Designing a minibinder for a putative copper-binding protein

The target is a putative copper-binding protein from Actinomadura, and the sequence used here may represent one domain of it. The binding site consists mainly of strands and the loops beside them.

Target sequence: MAGAVLLAAGALLPVRTVDAAHASVSPSPHSTSPSHQSGSPSAQAKTVTATLTDNSMQLSTTTFMAGEYSFAVKNTGKSSHALAVSGPGISGTKQTKTLSPGSTADLKVTLKSGTYKLWSPTDNDQAQGLKKEITVSG

Starting design, a 64-residue minibinder: SKFRYRITTPDMQQDFDQFLQQNQQQQGGQYVEYEDDSPQQARFLDFQARRWDNEDRRKKAASQ

In silico complex, binder last:
């Protein structure tokens, strides 16, 4: 019990000047101290980047497990685009607002196992290739 | 802000005309526009998803 336990109470105020040096662990602010280190699963929403061009939709990953996701959508094209998502874990359709060229948005969804459709609903985007079908495992 | 839908084929136009009629809407040009986060947008998005889902169902049935 190398005094590390008592450091937690030391969030008083001035610890940053003197005794923080005893934070032997070398403070990694998000250093996990959980007992279960082998194969630590992600407990928070995963971020997936969805890049929209005028003729394509590119996802940073195509392998999905059931869970919470945040789609970071970026419009890199010259026209307005958006992202819509439909599938078994979503009631109806979830969508971003319309994105002007260069704009971004986040779309938070919880995905259950199954097949999901992602597309841009503006203009003729679906026919131009701004659509993807993903399979979620889990 | 608004998004636009552009009709690209006669069969899409036919299905879209039925959707507009059922929602008491008119197409004033080559495009129709909806306000973001409006009930009209939500109905249009469901229409798009259903068209795609129906196409997948027909392809799956044909591959049996």
């Amino acid at each position: 019990m190398a005094g590390a336990v008592l450091l937690a109470a030391g969030a008083l105020l001035p610890v940053r000047t003197v005794d923080a040096a005893h934070a032997s662990v070398s403070p990694s602010p998000h250093s996990t101290s959980p007992s279960h280190q082998s194969g630590s699963p992600s407990a928070q929403a995963k971020t997936v980047t969805a890049t929209l061009t005028d003729n394509s939709m590119q996802l940073s990953t195509t392998t999905f497990m059931a869970g919470e996701y945040s789609f970071a959508v970026k419009n890199t094209g010259k026209s307005s685009h958006a992202l819509a998502v439909s599938g078994p874990g979503i009631s109806g359709t979830k969508q971003t607002k319309t994105l002007s060229p260069g704009s971004t948005a986040d779309l938070k969804v919880t995905l259950k196992s199954g097949t999901y459709k992602l597309w841009s609903p503006t203009d003729n985007d679906q026919a131009q290739g701004l659509k993807k079908e993903i399979t979620v495992s889990g | 802000s608004k998004f636009r839908y552009r009709i690209t084929t006669p069969d899409m136009q036919q299905d879209f005309d039925q959707f507009l009629q059922q929602n008491q809407q008119q197409q004033g040009g080559q495009y129709v526009e909806y306000e973001d986060d409006s009930p009209q947008q939500a109905r249009f998005l469901d229409f798009q998803a259903r068209r795609w889902d129906n196409e997948d169902r027909r392809k799956k049935a044909a591959s049996q």

At the outset, the binder's first strand lies along the target loop from Pro121 to Asn124, its second helix covers target Lys117 and Trp119, and one of its loops reaches target Lys97. All structures and outcomes come from computer predictions of the interface, and none has been measured in a laboratory. Each design is made from the current lead and compared with it. Mutated residues always belong to the binder, and the partners they touch belong to the target.

1. The first design changes Phe3 to Asn, Gln41 to Tyr and Trp52 to Ser. Phe3 rests against target Thr98, Pro121 and Thr122, Gln41 grazes Gln95, and Trp52 covers Lys117, Trp119, Lys131 and Lys132. The design ranks far worse, with no reliable binding pose. Replacing large aromatic rings with small polar groups probably removes too much packing surface. The starting design remains the current lead.

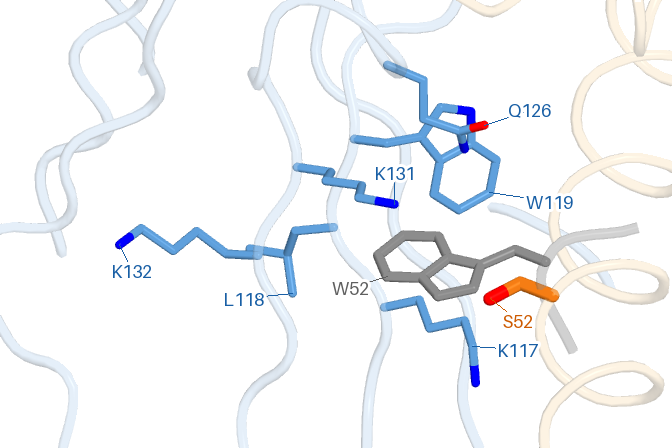
Trp52 to Ser, overlaid on the earlier pose near target Lys117, Trp119 and Lys131, with the old side chain gray, the new one orange and target residues blue. Only one of the repeated predictions is pictured each time, with dashes for its possible hydrogen bonds; only those that persist from model to model count as bonds in the text.

2. Two mutations in the second helix are Leu45 to Phe and Asp46 to Asn. The leucine sits among target Thr93, Gln95 and Pro121, while the aspartate only brushes Thr93. The modelled interaction gets much weaker, and the binder cannot be placed with confidence. A rigid ring may not fit the space that leucine fills, although Asn46 could also contribute. Neither mutation is kept.

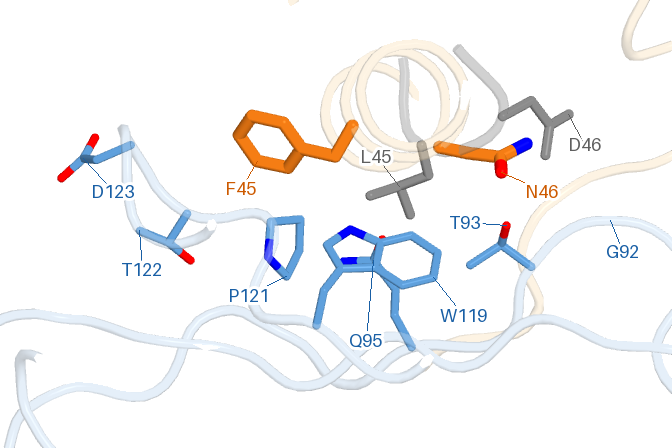
Leu45 to Phe and Asp46 to Asn, with target Thr93, Gln95 and Pro121.

3. Here Gln41 changes to Arg and Asp46 to Gln. The original residues make only glancing contact with target Gln95 and Thr93, respectively. The pair is predicted to stabilize the complex and becomes the current lead. Arg41 hydrogen-bonds to the backbone of Thr96, and Gln46 packs against Gly92, suggesting that longer side chains reach this loop more easily. Elsewhere, binder Tyr5 gains contact with Asp123 and binder Phe3 leaves Thr98.

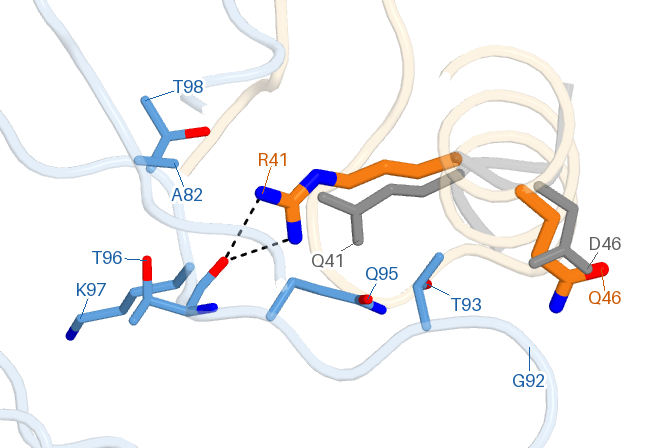
Gln41 to Arg and Asp46 to Gln, with target Gly92, Gln95 and Thr96.

4. This design combines Ser1 to Gln, Asp36 to Thr and Gln48 to Ala. Ser1 skims target Thr98. Asp36 lies against Lys97 and hydrogen-bonds to the side chain and backbone of Thr98, while Gln48 bonds to Trp119 and the backbone of Pro121. The result ranks far worse, lacks a dependable pose and is discarded. Alanine cannot make glutamine's hydrogen bonds and threonine lacks aspartate's charge, so either loss could be responsible.

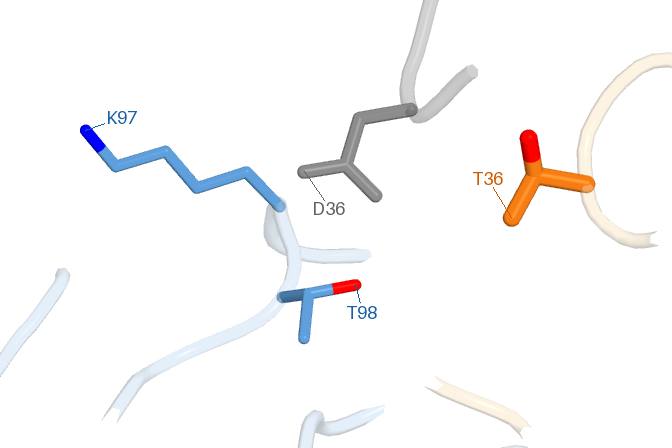
Asp36 to Thr, overlaid on the earlier pose beside target Lys97 and Thr98.

5. The mutations are Arg41 to Gln and Asp56 to Ser. Arg41 bonds to the backbone of target Thr96, and Asp56 forms a salt bridge with Lys117 despite lying near the like-charged Glu133. The modelled interaction gets weaker, so the lead stands. Gln41 merely packs on Gln95, and Ser56 has no consistent partner. The lost polar contacts appear to outweigh new packing by binder Leu45 on Ala84 and Trp119.

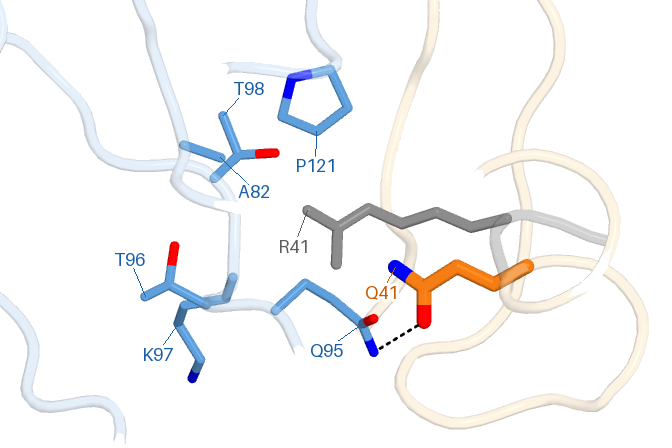
Arg41 to Gln, with target Gln95, Thr96 and Lys97.

6. Next come Arg6 to Lys, Ala42 to Thr and Asp53 to Glu. Arg6 pairs backbone to backbone with target Asp123 and hydrogen-bonds to Asn124, Ala42 is at the fringe of Thr93 and Gln95, and Asp53 forms a salt bridge with Lys117. The design ranks about the same and is not adopted. Lys6 keeps the backbone pairing but loses the Asn124 bond, Thr42 stays peripheral, and Glu53 touches Lys117 without a salt bridge. Those lost interactions may be dispensable while the surrounding contacts hold.

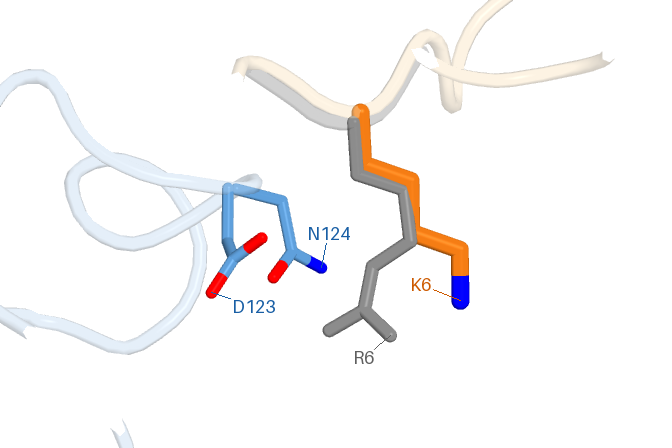
Arg6 to Lys, with target Asp123 and Asn124.

7. Tyr5 to Leu accompanies Asp36 to Gln and Gln48 to Ser. Tyr5 leans on target Asp123, Asp36 grips Thr98, and Gln48 links Trp119 and Pro121. These changes are predicted to destabilize the complex severely, leaving no credible pose, and are dropped. Serine is probably too short to span glutamine's partners, but position 36 changes as well, as it does in design 4.

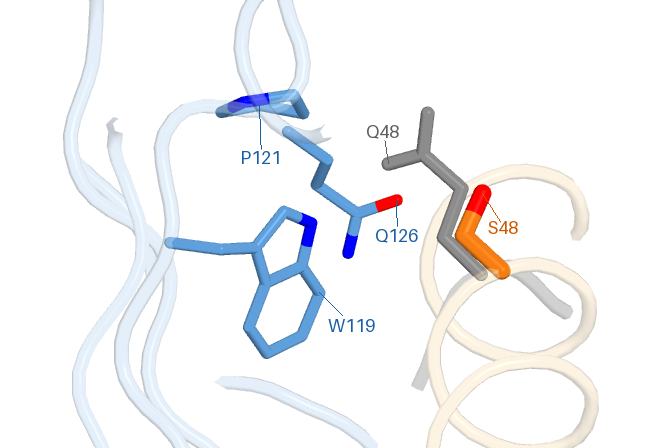
Gln48 to Ser, overlaid on the earlier pose near target Trp119 and Pro121.

8. This design pairs Tyr5 to Leu with Gln46 to Asn and Ala49 to Leu. The old residues pack on target Asp123, Gly92 and Trp119, respectively. The modelled interaction is essentially unchanged, and the lead stays. Leu49 spreads across Ser86, Lys117 and Trp119, and binder Glu55 gains a salt bridge with Lys131, but Leu5 and Asn46 only graze the target. Gains and losses may cancel. Leucine's tolerance at position 5 also points toward the other mutations as the trouble in design 7.

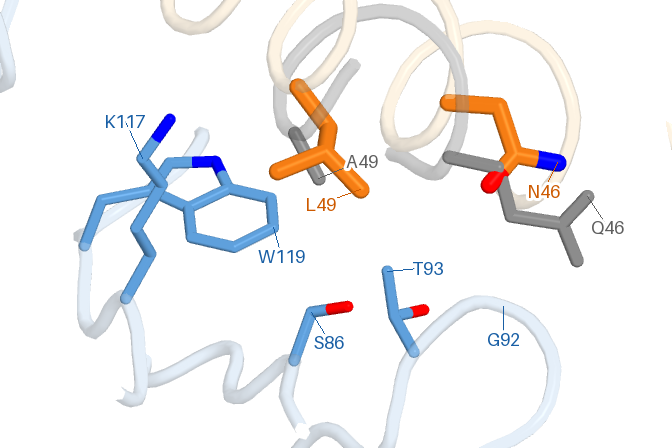
Ala49 to Leu and Gln46 to Asn, with target Ser86, Gly92, Lys117 and Trp119.

9. Phe3 changes to Tyr, Leu45 to Lys and Trp52 to Arg. Phe3 and Leu45 both touch target Pro121, and Trp52 lies across Trp119 and the neighboring lysines. The design ranks much worse, has no trustworthy pose and is set aside. A plausible cause is the positive charge introduced at former packing positions, particularly beside target Lys117 and Lys131.

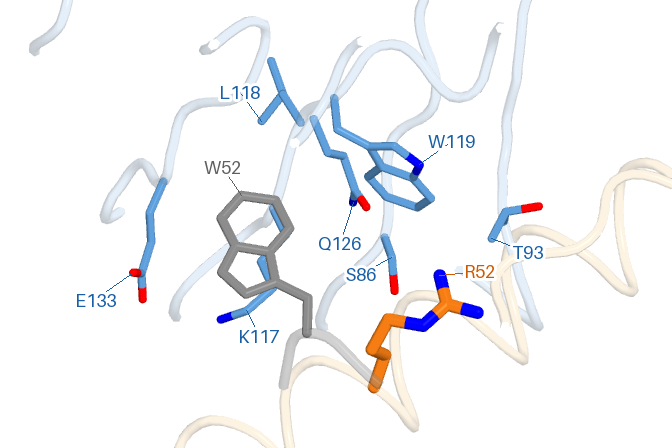
Trp52 to Arg, overlaid on the earlier pose near target Lys117, Trp119 and Glu133.

10. The mutations are Phe3 to His and Asp36 to Gln. The phenylalanine contacts target Pro121 and Thr122, and the aspartate contacts Lys97 and Thr98. The combination is predicted to destabilize the complex and is not kept. His3 shifts to Thr98, while binder Tyr5 leaves Asp123 for Pro121 and Thr122. Gln36 retains the bond to the Thr98 backbone but loses the side-chain bond and the Lys97 contact. Both the rearranged strand and the looser loop may count against it.

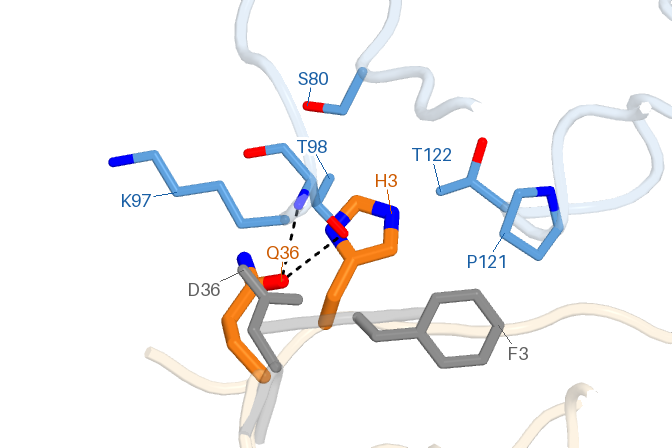
Asp36 to Gln and Phe3 to His, with target Lys97, Thr98, Pro121 and Thr122.

11. Arg6 to Tyr is combined with Asp36 to His. Arg6 engages target Asp123 and Asn124, and Asp36 bonds to Thr98. The modelled interaction becomes far weaker, with no well-defined pose, so the lead holds. Histidine may be a poor substitute for a compact carboxylate beside Lys97, though Tyr6 could also disturb the strand.

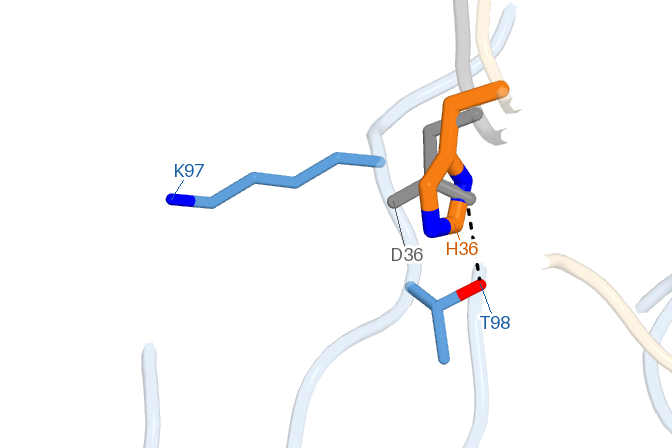
Asp36 to His, with target Lys97 and Thr98.

12. This design changes Gln24 to Gly and Ala49 to Val. Gln24, in a loop, has no lasting target contact, whereas Ala49 faces target Trp119. It ranks better and becomes the current lead. Val49 touches both Ser86 and Trp119, and binder Leu45 now also packs on Trp119, although binder Arg6 loses its packing on Asp123. Fuller hydrophobic coverage of the tryptophan is the likely benefit, but an indirect effect of Gly24, which remains off the interface, is possible.

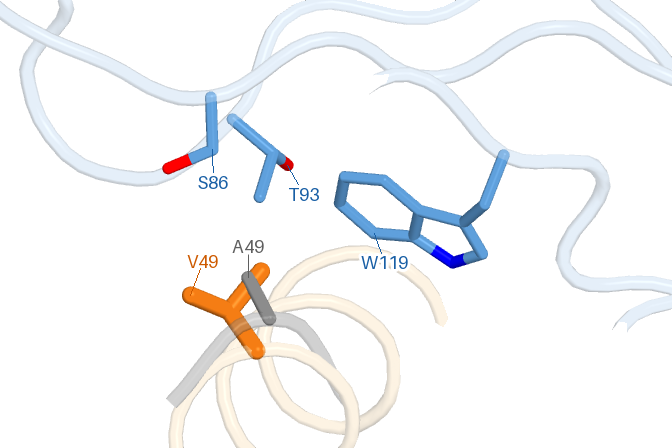
Ala49 to Val, with target Ser86, Thr93 and Trp119.

13. In the first strand, Phe3 changes to Trp and Tyr5 to Lys. Their rings rest on target Pro121 and Thr122, and on Asp123, respectively. A large destabilization of the complex is predicted, the pose is uncertain, and both mutations are dropped. Position 3 may require phenylalanine's particular shape, or lysine may be unsuitable at position 5.

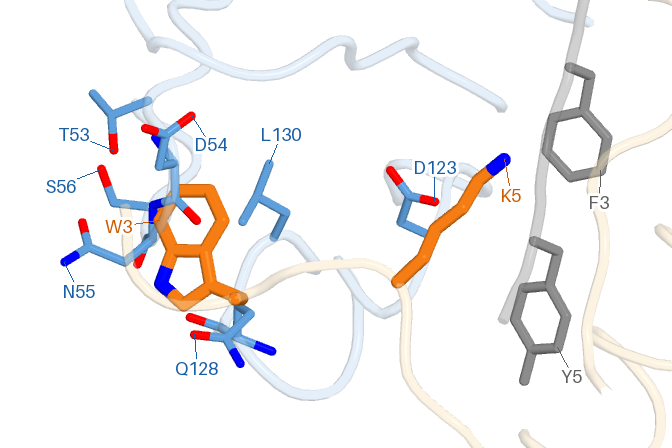
Phe3 to Trp and Tyr5 to Lys, overlaid on the earlier pose, with target Asp123, Gln128 and Leu130.

14. The mutations are Tyr5 to Phe, Thr8 to Gln and Thr9 to Asp. Tyr5 packs on target Asp123 and Thr8 on Asn124, while Thr9 has no regular partner. The modelled interaction gets stronger, making this the current lead. Phe5 and Gln8 keep the same partners, Asp9 gains none, and binder Val49 now reaches Lys117. So small a change in contacts does not clearly explain the gain.

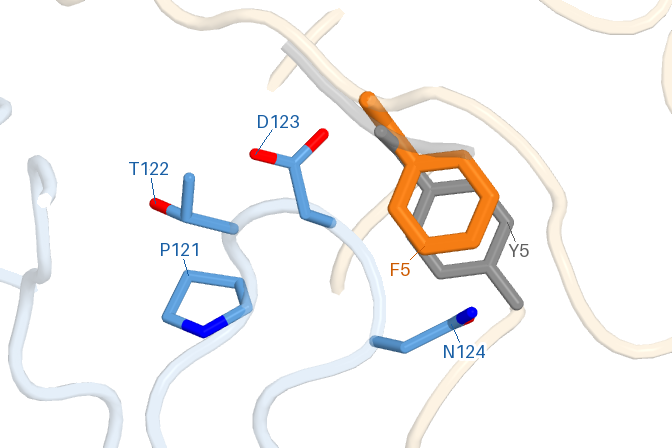
Tyr5 to Phe, with target Pro121, Thr122, Asp123 and Asn124.

15. Arg4 to Tyr comes with Val49 to Thr. Arg4 now only brushes target Thr122 and Asp123, while Val49 nestles against Ser86, Lys117 and Trp119. The design ranks far worse and is discarded. Tyr4 stays marginal, and Thr49 retains only Trp119. Binder Gln46 loses Gly92 and binder Asp56 loses its salt bridge, although binder Trp52 picks up Lys132. Threonine resembles valine in shape, so its polar hydroxyl may be what unsettles the helix, if Tyr4 is not responsible.

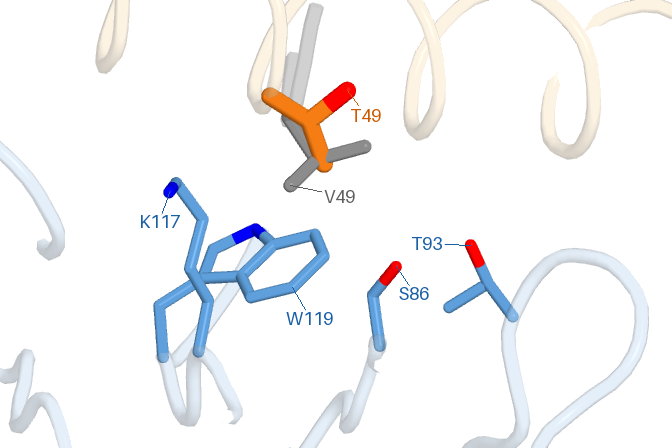
Val49 to Thr, with target Ser86, Lys117 and Trp119.

16. Here Lys2 changes to Glu and Phe3 to Tyr. Lys2 lightly touches target Thr98, and Phe3 sits on Pro121. The modelled interaction weakens greatly, and the lead is retained. Glu2 has no steady contact. Tyr3 moves to Ala82, Lys97 and Thr98 and bonds to the Thr96 backbone, while binder Asp36 loses its hold on Thr98. The new contacts apparently come at the expense of more valuable ones.

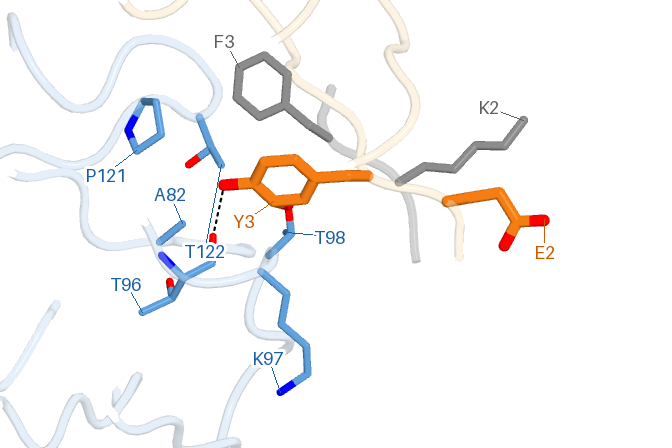
Phe3 to Tyr and Lys2 to Glu, with target Ala82, Thr96, Thr98 and Pro121.

17. This design changes Asp11 to Ala, in the first helix, and Gln30 to Asn, in a loop. Neither original residue has a persistent target contact. The pair is predicted to stabilize the complex and is kept. The replacements also stay off the interface, so contacts offer no explanation, though alanine's preference for helices might help the binder fold.

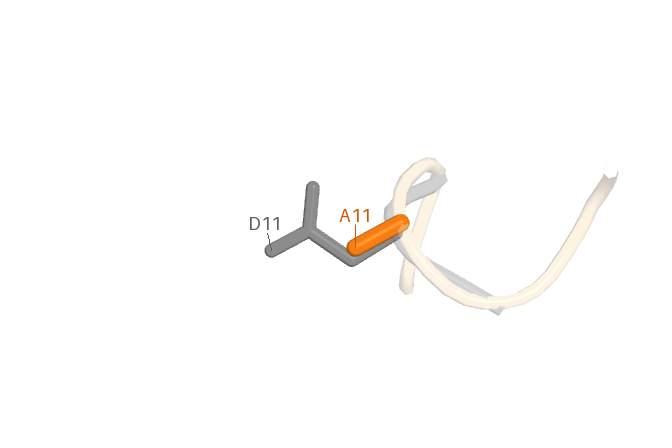
Asp11 to Ala, with no target residue close enough to be shown.

Design 17 is the best overall. It carries the mutations from designs 3, 12, 14 and 17, ranks far better than the starting design, and has a confidently predicted interface.

Final sequence: SKFRFRIQDPAMQQDFDQFLQQNGQQQGGNYVEYEDDSPQRARFLQFQVRRWDNEDRRKKAASQ

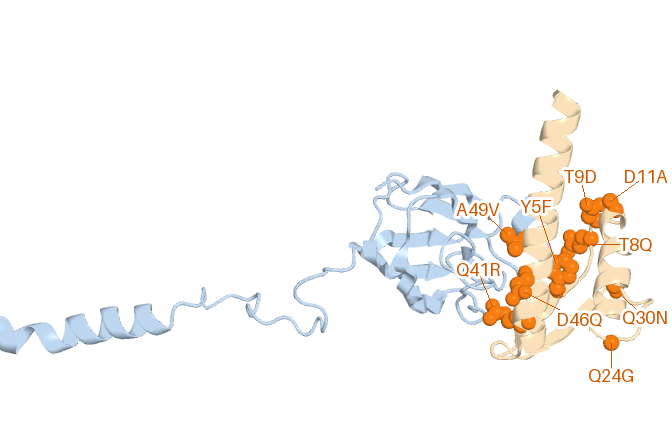
The final complex, with the target pale blue, the binder pale orange and side chains that differ from the start shown as orange spheres.

For this target, the predictions favor a helix that covers target Trp119 with hydrophobic side chains: binder Leu45, Val49 and Trp52. Binder Gln48 adds hydrogen bonds to target Trp119 and Pro121, and binder Asp53 and Asp56 complement target Lys117, although Glu is tolerated at position 53. Long polar side chains, binder Arg41 and Gln46, reach target Thr96 and Gly92. Beside the helix, the preferred arrangement has binder Asp36 bonded to target Thr98, binder Phe3 on target Pro121, and the strand's backbone paired with target Asp123, against which binder Phe5 also packs.

The predictions disfavor replacing binder Phe3 or Asp36, shortening Gln48, putting an aromatic ring at position 45, or introducing polar or positive side chains at positions 45, 49 and 52. Because every design changes several residues together, these preferences are inferred from combinations, and none is established for a single mutation.